The target is the substrate-binding protein of a LysR family transcriptional regulator from an unclassified Clostridium, possibly a single domain of it. The binder is a 73-residue minibinder. Every structure and binding effect described here is a computational prediction, not a measurement.

Target sequence: MQAYPDIKVDKIDYLDKFCEDMVMNETIDTAISIRPVHSTNIDFISIKSEPLMLLVNKDNDFSKLKTIKLKDLKNKPLITCDERLELYHYQIERFKQYNFLPNFIYKINEIEVMTSLVSQNRGMLICAEHVCLENRHDNVIGIPFEDKDFVWEYGFLLKKGKPISKNIQKLIDFIINKA

Starting binder sequence: MSDSSGKVTAKVAVPFFPGGSPALVEITIDEDDDDESVEVTILDDDGDDDVVRSLRRFLRLLGLFPDIRIFSR

Backbone model:
Amino acid sequence: MQAYPDIKVDKIDYLDKFCEDMVMNETIDTAISIRPVHSTNIDFISIKSEPLMLLVNKDNDFSKLKTIKLKDLKNKPLITCDERLELYHYQIERFKQYNFLPNFIYKINEIEVMTSLVSQNRGMLICAEHVCLENRHDNVIGIPFEDKDFVWEYGFLLKKGKPISKNIQKLIDFIINKA
Amino acid sequence: MSDSSGKVTAKVAVPFFPGGSPALVEITIDEDDDDESVEVTILDDDGDDDVVRSLRRFLRLLGLFPDIRIFSR
């Protein structure tokens, strides 16, 4: 892919956006991605929605709370994922609604490394609920957000108006029933 | 479907691949088998174990296929 000449491009290409582009140009019939969907010409068929959770060390004062608000994370040290993933940008957009940027001190792509850093009390992690459930560190707990629309929702991307083949429909139905 | 296999295969893009583009996979399910397994085959790679490991990590992050088997071509 050719970069724009004479311009230093600071835009980070989202892998989820590339999935949308492939569906739109019909390179592929469907993709699996998370919300939000950026194109108005893409239909999203939800597979599952989970709350996002704050994973904290038991020695962190936030561990004493039953719930937490997004706005309470201002200036707090956060661990996050690769900036090419939609989840990274979704967090930024949600914090921007409270007029601040998150303090991402680590970018980690491996869940076990992320939870280990929380276990060392080196930061807090925003993650999907299933990550909390799979956590093996006894000194790390998950705190739900009061922000009920702060969710990890993934689903199928389909081009709006394109007929769905019977095989694609069967795959979709099978996966949704299994989830 | 009228054939003897009962298997349904679809090509799907997923938004995680170390090379800067989405991974292309084939997802195979067996309609005639009530099992819960899903097979995922990575397309267009060199059989690199790092790619398989990266895809498995990504699928775990999604929580989509806890009982999947991943293959490379």

The binder's first strand lies along the target strand T30 to I32, with backbone hydrogen bonds from binder A13. Binder I27, I29 and V38 cover the target helix bearing L171 and F174, while the binder's helix and following loop reach target I111, H130, W152 and Y154. Binder E31 and R57 form salt bridges with target K170 and E110, respectively.

Each variant is compared with its parent, the best design so far. Changes always refer to the binder.

## Variant 1

The changes are A to V at position 10 and P to L at position 15, both in the first strand. A10 grazes target I168 and L171, and P15 rests on target L15, D16 and C19.

The pair is expected to strengthen the complex and is carried forward. In a shifted pose, V10 contacts target D29, N167, I168 and L171. Binder L15 keeps the proline's partners and adds a backbone hydrogen bond with target I32. Leucine has the amide hydrogen that proline lacks, so better strand pairing may contribute alongside the valine's added bulk.

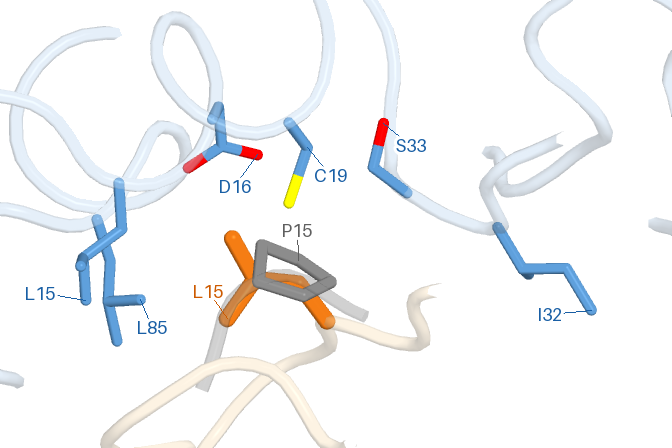
P to L at position 15 near target L15, D16, C19 and I32, with the old side chain gray, the new one orange and target residues blue. Only one of the repeated predictions is pictured each time, with dashes for its possible hydrogen bonds; the text goes by what most predictions agree on, which may be fewer bonds.

## Variant 2

The change is L to F at position 61, in the helix, where leucine touches target H130, W152 and Y154.

When this change is modeled, the complex is stabilized, and F61 is kept. It contacts target K48, E50, H130 and Y154, and its backbone hydrogen-bonds to K48. A broad nonpolar ring probably covers this partly aromatic surface better than leucine does.

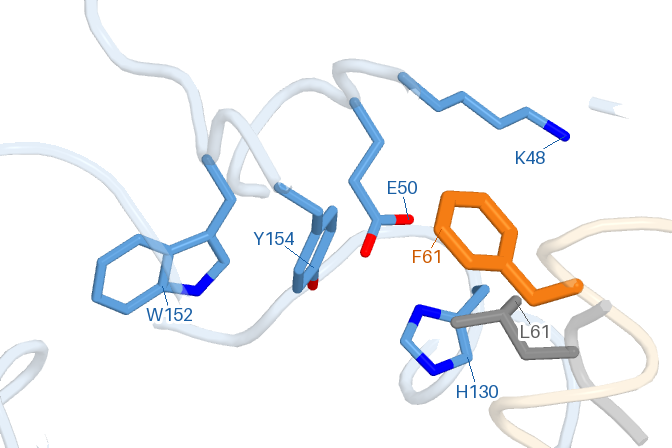
L to F at position 61, with target K48, E50, H130, W152 and Y154.

## Variant 3

The change is S to Q at position 21, in the second strand. The serine only brushes target L15.

Once Q21 is in the sequence, predicted affinity is about the same, and the parent stays. Glutamine merely skims target L15, R84 and L85, apparently too lightly to matter.

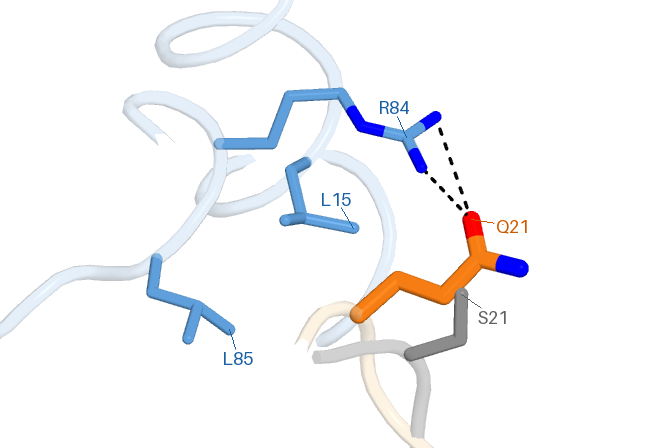
S to Q at position 21, with target L15, R84 and L85.

## Variant 4

The change is T to S at position 9, a first-strand site in marginal contact with target N167.

Against the target, the S9 form is predicted to perform worse than the parent and is dropped. Serine makes the same faint contact, while binder P22 loses target C19. The local contacts do not explain the decline.

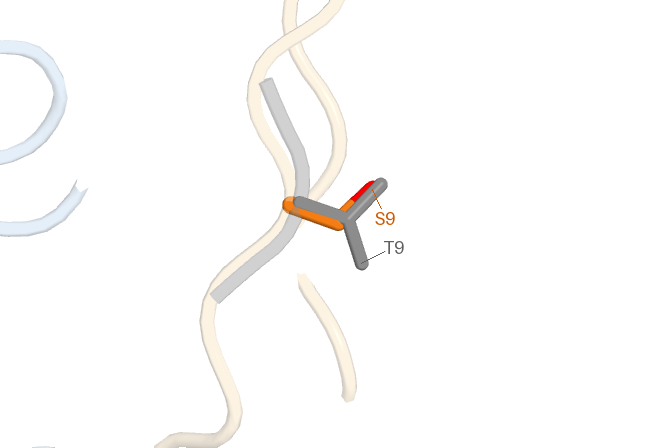
T to S at position 9, with no target residue close enough to draw.

## Variant 5

The changes are F to P at position 17, G to L at position 19 and P to I at position 22. In the loop after the first strand, F17 occupies a patch of target C81, L87, M114, C127 and V131, while G19 has no stable contact. P22, in the second strand, touches target C19.

After these changes, computed affinity is higher, and all three are retained. P17 lies against target H130, W152 and Y154. Binder L19 takes over part of the vacated patch, contacting target C81, L85, N109 and M114 and forming backbone hydrogen bonds with E86 and L87. Binder G20 also bonds to the target E86 backbone, and I22 touches target L15 and C19. The loop seems to gain by combining nonpolar burial with backbone pairing, though no single change can be credited.

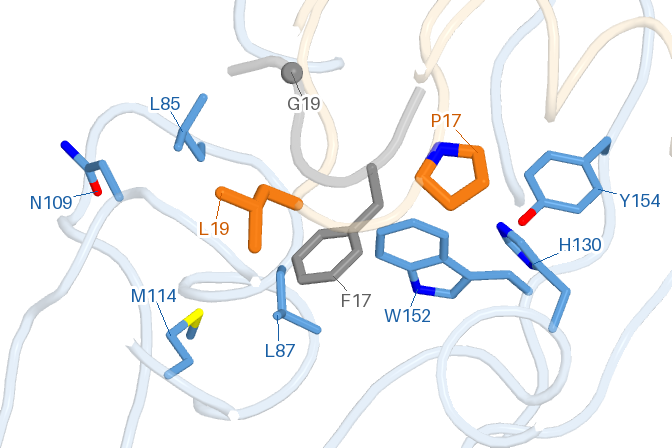
F to P at position 17 and G to L at position 19, with target L85, L87, N109, M114, H130, W152 and Y154.

## Variant 6

The changes are V to F at position 12, I to M at position 22 and F to W at position 58. V12 lies on target T30, A31 and I32, I22 on target L15 and C19, and the helix residue F58 on target I32 and Y154.

Predicted binding deteriorates sharply, and the set is discarded. F12 trades target A31 for L171, M22 adds target V9 and F18, and W58 keeps the same partners. Binder K11 loses its hydrogen bonds to target D29, suggesting that the extra bulk disturbs the strand pairing.

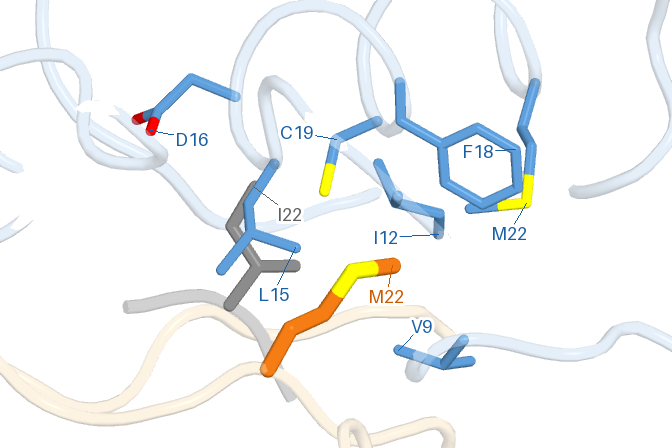
I to M at position 22, with target V9, L15, F18 and C19.

## Variant 7

The first strand receives V to I at position 8 and K to N at position 11. V8 touches target N167, while K11 touches target I28 and hydrogen-bonds through its backbone with D29 and T30.

The pair is expected to leave the complex essentially unchanged and is not adopted. I8 adds target K170, and N11 keeps I28 and D29 but loses the T30 bond. Position 11 bonds through its backbone, which may explain the tolerance.

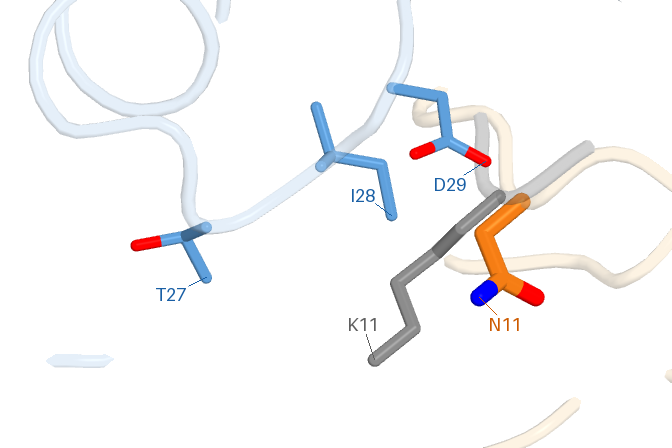
K to N at position 11, with target T27, I28 and D29.

## Variant 8

The changes are D to N at position 48, F to Q at position 61 and L to I at position 64. The loop residue D48 has no lasting target contact, F61 engages target K48, E50 and Y154, and L64, just past the helix, meets target F174, I175 and K178.

When these changes are modeled, the complex is greatly destabilized, so the parent stands. N48 remains free and I64 keeps the same partners, but Q61 touches only target H130. Losing the ring is the likeliest cause.

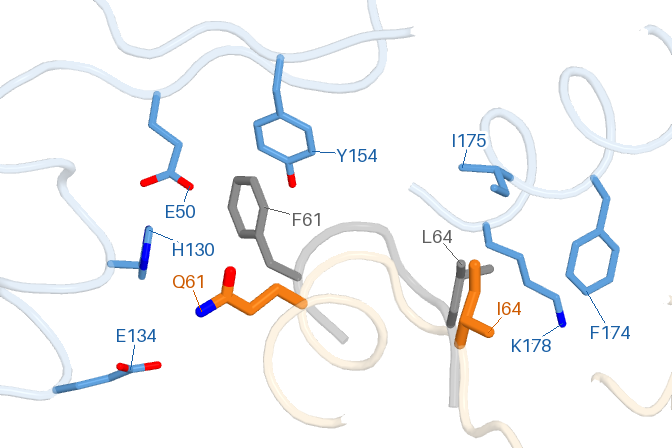
F to Q at position 61 and L to I at position 64, with target E50, H130, Y154, F174, I175 and K178.

## Variant 9

The changes are K to N at position 11, F to H at position 58 and L to F at position 62. K11 pairs with target D29 and T30, and F58 covers target I32 and Y154. L62, in the helix, touches target K48 and bonds to the backbone of target A179.

With these in the sequence, predicted affinity is far lower, and none is kept. The pose shifts: N11 reaches target Y4, H58 makes no stable contact, and F62 moves to target H130 and W152. Since N11 is tolerated in variant 7, the helix changes are the stronger suspects.

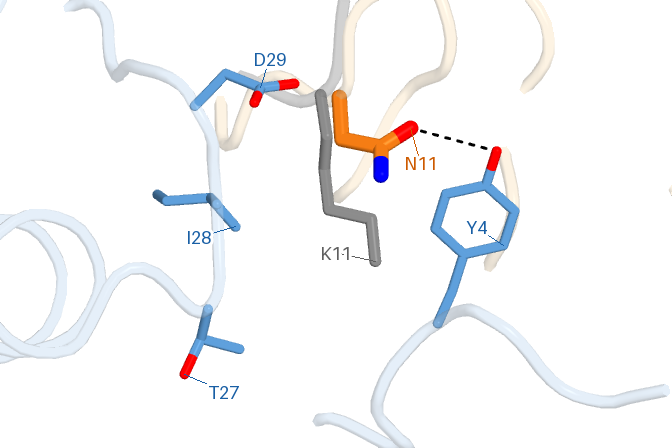
K to N at position 11, with target Y4, T27, I28 and D29.

## Variant 10

The changes are I to L at position 29, E to T at position 36 and L to F at position 62. I29, in the second strand, rests on target L171 and F174, the loop residue E36 forms a salt bridge with target K178, and L62 meets target K48 and A179.

This form is predicted to perform far worse than the parent and is set aside. L29 keeps its partners, but T36 touches target F174 and forfeits the salt bridge. F62 contacts target I47, I175, K178 and A179 without the backbone bond. Either lost polar interaction could contribute.

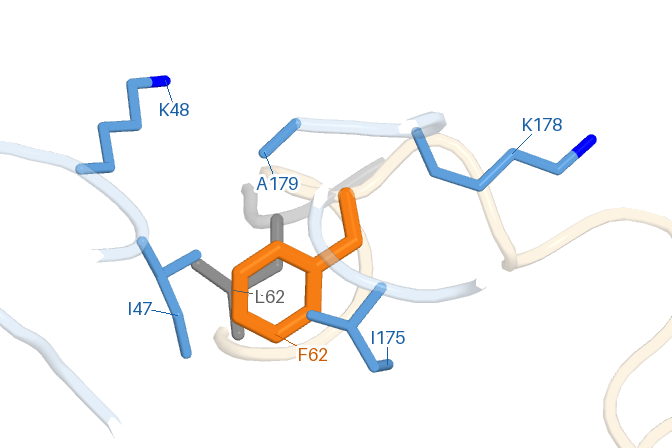
L to F at position 62, with target I47, K48, I175, K178 and A179.

## Variant 11

The sole change is F to H at position 58, where the ring lies against target I32 and Y154.

After this change, computed affinity is much lower, and F58 stays. H58 holds no stable contact, the pose shifts, and binder P17 leaves target H130 and Y154. The smaller, more polar ring probably cannot anchor the helix here, which could also account for variant 9.

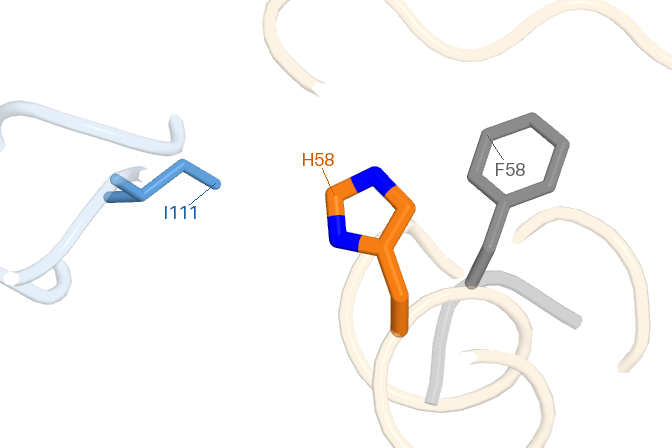
F to H at position 58, with target I111 and the old binder overlaid on the new pose.

## Variant 12

The changes are V to P at position 12, G to E at position 20 and I to T at position 22. V12 sits on target T30 to I32, G20 bonds to the backbone of target E86, and I22 touches target L15 and C19.

Modeled binding falls steeply, and the parent is retained. In a shifted pose, P12 only grazes target I32 and T22 disengages. E20 swaps the backbone bond for a salt bridge with target R84. That charge pair apparently cannot offset the lost packing and a proline within the pairing strand.

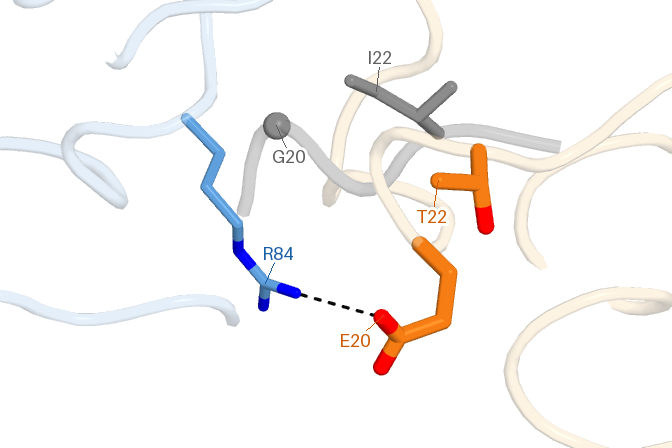
G to E at position 20 and I to T at position 22, with target R84 and the old binder overlaid on the new pose.

## Variant 13

The changes are P to W at position 17, I to E at position 22 and F to H at position 61. P17 contacts target H130, W152 and Y154, I22 contacts target L15 and C19, and F61 contacts target K48, E50 and Y154.

The set is expected to weaken the complex greatly and is not kept. W17 enters the patch around target C81 and L85, and binder L19 loses both residues, suggesting competition for one site. E22 hardly reaches the target. H61 hydrogen-bonds to target E50, H130 and Y154, but this does not rescue the variant.

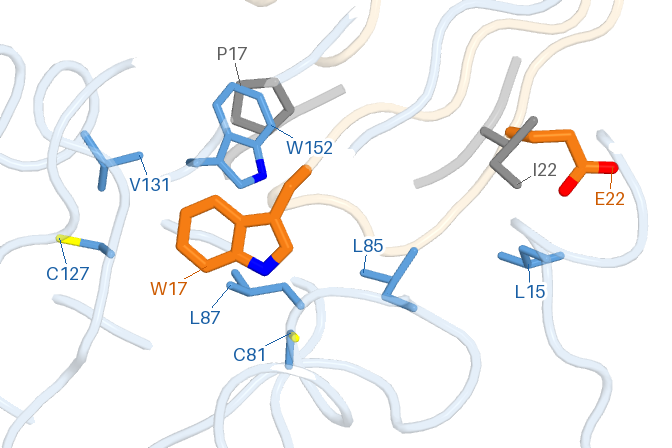
P to W at position 17 and I to E at position 22, with target L15, C81, L85, L87, V131 and W152.

## Variant 14

The changes are P to G at position 18, L to S at position 19 and F to L at position 61. P18 touches target I111 and V131, L19 fills the patch around target C81 and M114, and F61 spans target K48, E50 and Y154.

When this set is modeled, the complex is strongly destabilized, and the parent remains. G18 and S19 make only glancing contacts, the loop's backbone bonds to target E86 and L87 disappear, and L61 touches just target H130 and Y154. The smaller, more flexible loop probably compounds the reversal of variant 2.

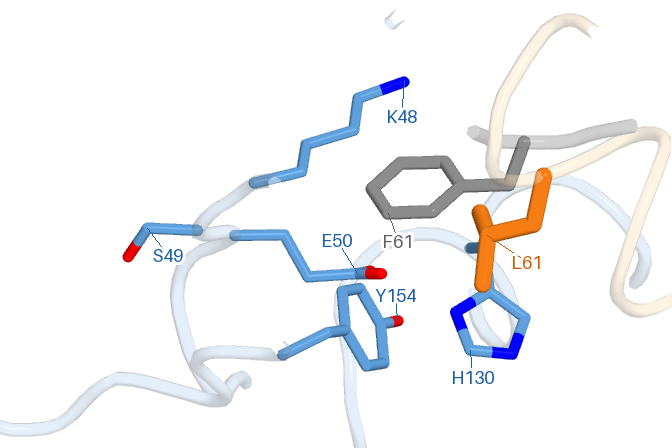
F to L at position 61, with target K48, E50, H130 and Y154.

## Variant 15

The changes are M to S at position 1 and F to H at position 58. M1 makes no persistent target contact, whereas F58 covers target I32 and Y154.

Once both are present, predicted affinity is far lower, and neither is adopted. Neither new residue engages the target, and the pose shifts. As in variant 11, H58 is probably sufficient to explain the loss.

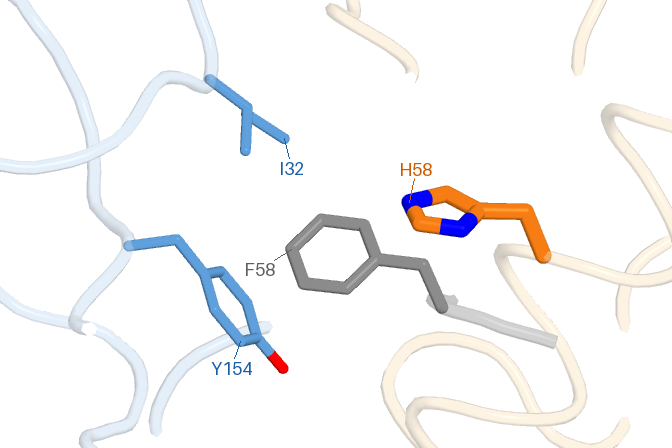
F to H at position 58, with target I32 and Y154.

## Variant 16

The changes are G to D at position 20 and L to F at position 62. G20 bonds to the backbone of target E86, and L62 touches target K48 and bonds to the backbone of A179.

This form is predicted to perform far worse than the parent and is discarded. No reliable binding arrangement emerges, so new contacts cannot be assigned. Aspartate might strain the backbone or repel target E86, and phenylalanine might crowd the helix end, but neither is tested alone.

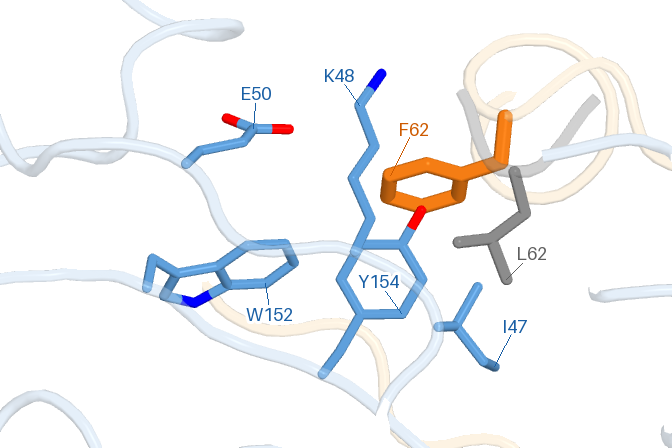
L to F at position 62, with target I47, K48, E50, W152 and Y154.

## Variant 17

The change is T to S at position 9, now on the parent from variant 5. The threonine still grazes target N167.

After this change, computed affinity is about the same, and the parent stays. Serine keeps the faint contact, so the decline in variant 4 may depend on that earlier background.

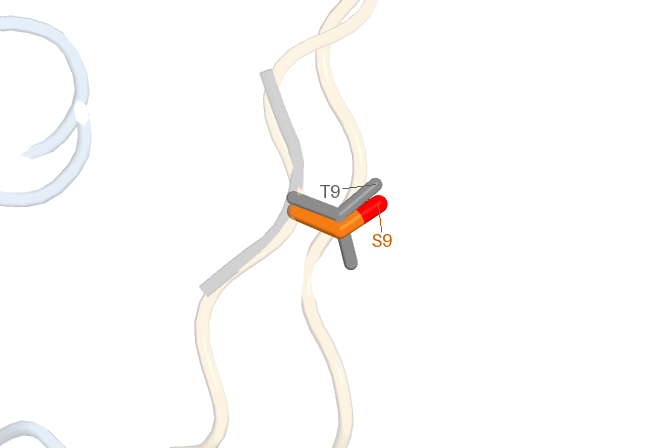
T to S at position 9, with no target residue near enough to be shown.

## Final design and target preferences

The best design is variant 5, which carries V10, L15, P17, L19, I22 and F61. It is predicted to bind far better than the starting design, with a confidently modeled interface.

Final binder sequence: MSDSSGKVTVKVAVLFPPLGSIALVEITIDEDDDDESVEVTILDDDGDDDVVRSLRRFLRFLGLFPDIRIFSR

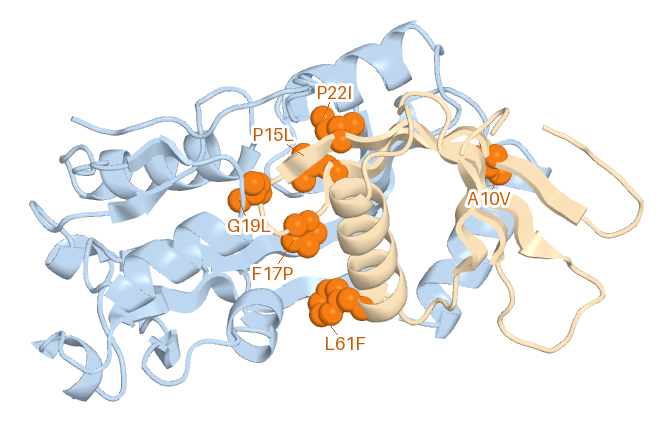
The whole final complex, with the target pale blue, the binder pale orange and side chains that differ from the start as orange spheres.

The predictions favor a binder strand whose backbone pairs with target D29 to I32 through positions 11, 13 and 15, with aliphatic side chains at 10, 12 and 15. They favor a following loop with prolines at 17 and 18, leucine at 19 against target C81, L85 and M114, and glycine at 20 pairing with target E86. Isoleucine at 22 suits target L15 and C19.

On the helix, phenylalanines at 58 and 61 beside target Y154 have the clearest support, since both positions are tested singly. The best model also keeps nonpolar residues at binder 27, 29, 38 and 64 on the target's L171 to K178 helix, and salt bridges from binder E31, E36 and R57 to target K170, K178 and E134, respectively. Positions 8, 11 and 21 appear tolerant of the changes tried.

The predictions argue most directly against histidine at 58. On evidence from combined changes, they also disfavor proline or phenylalanine at 12, tryptophan at 17, a shrunken 18 and 19, acidic residues at 20, polar residues at 22 or 61, and phenylalanine at 62.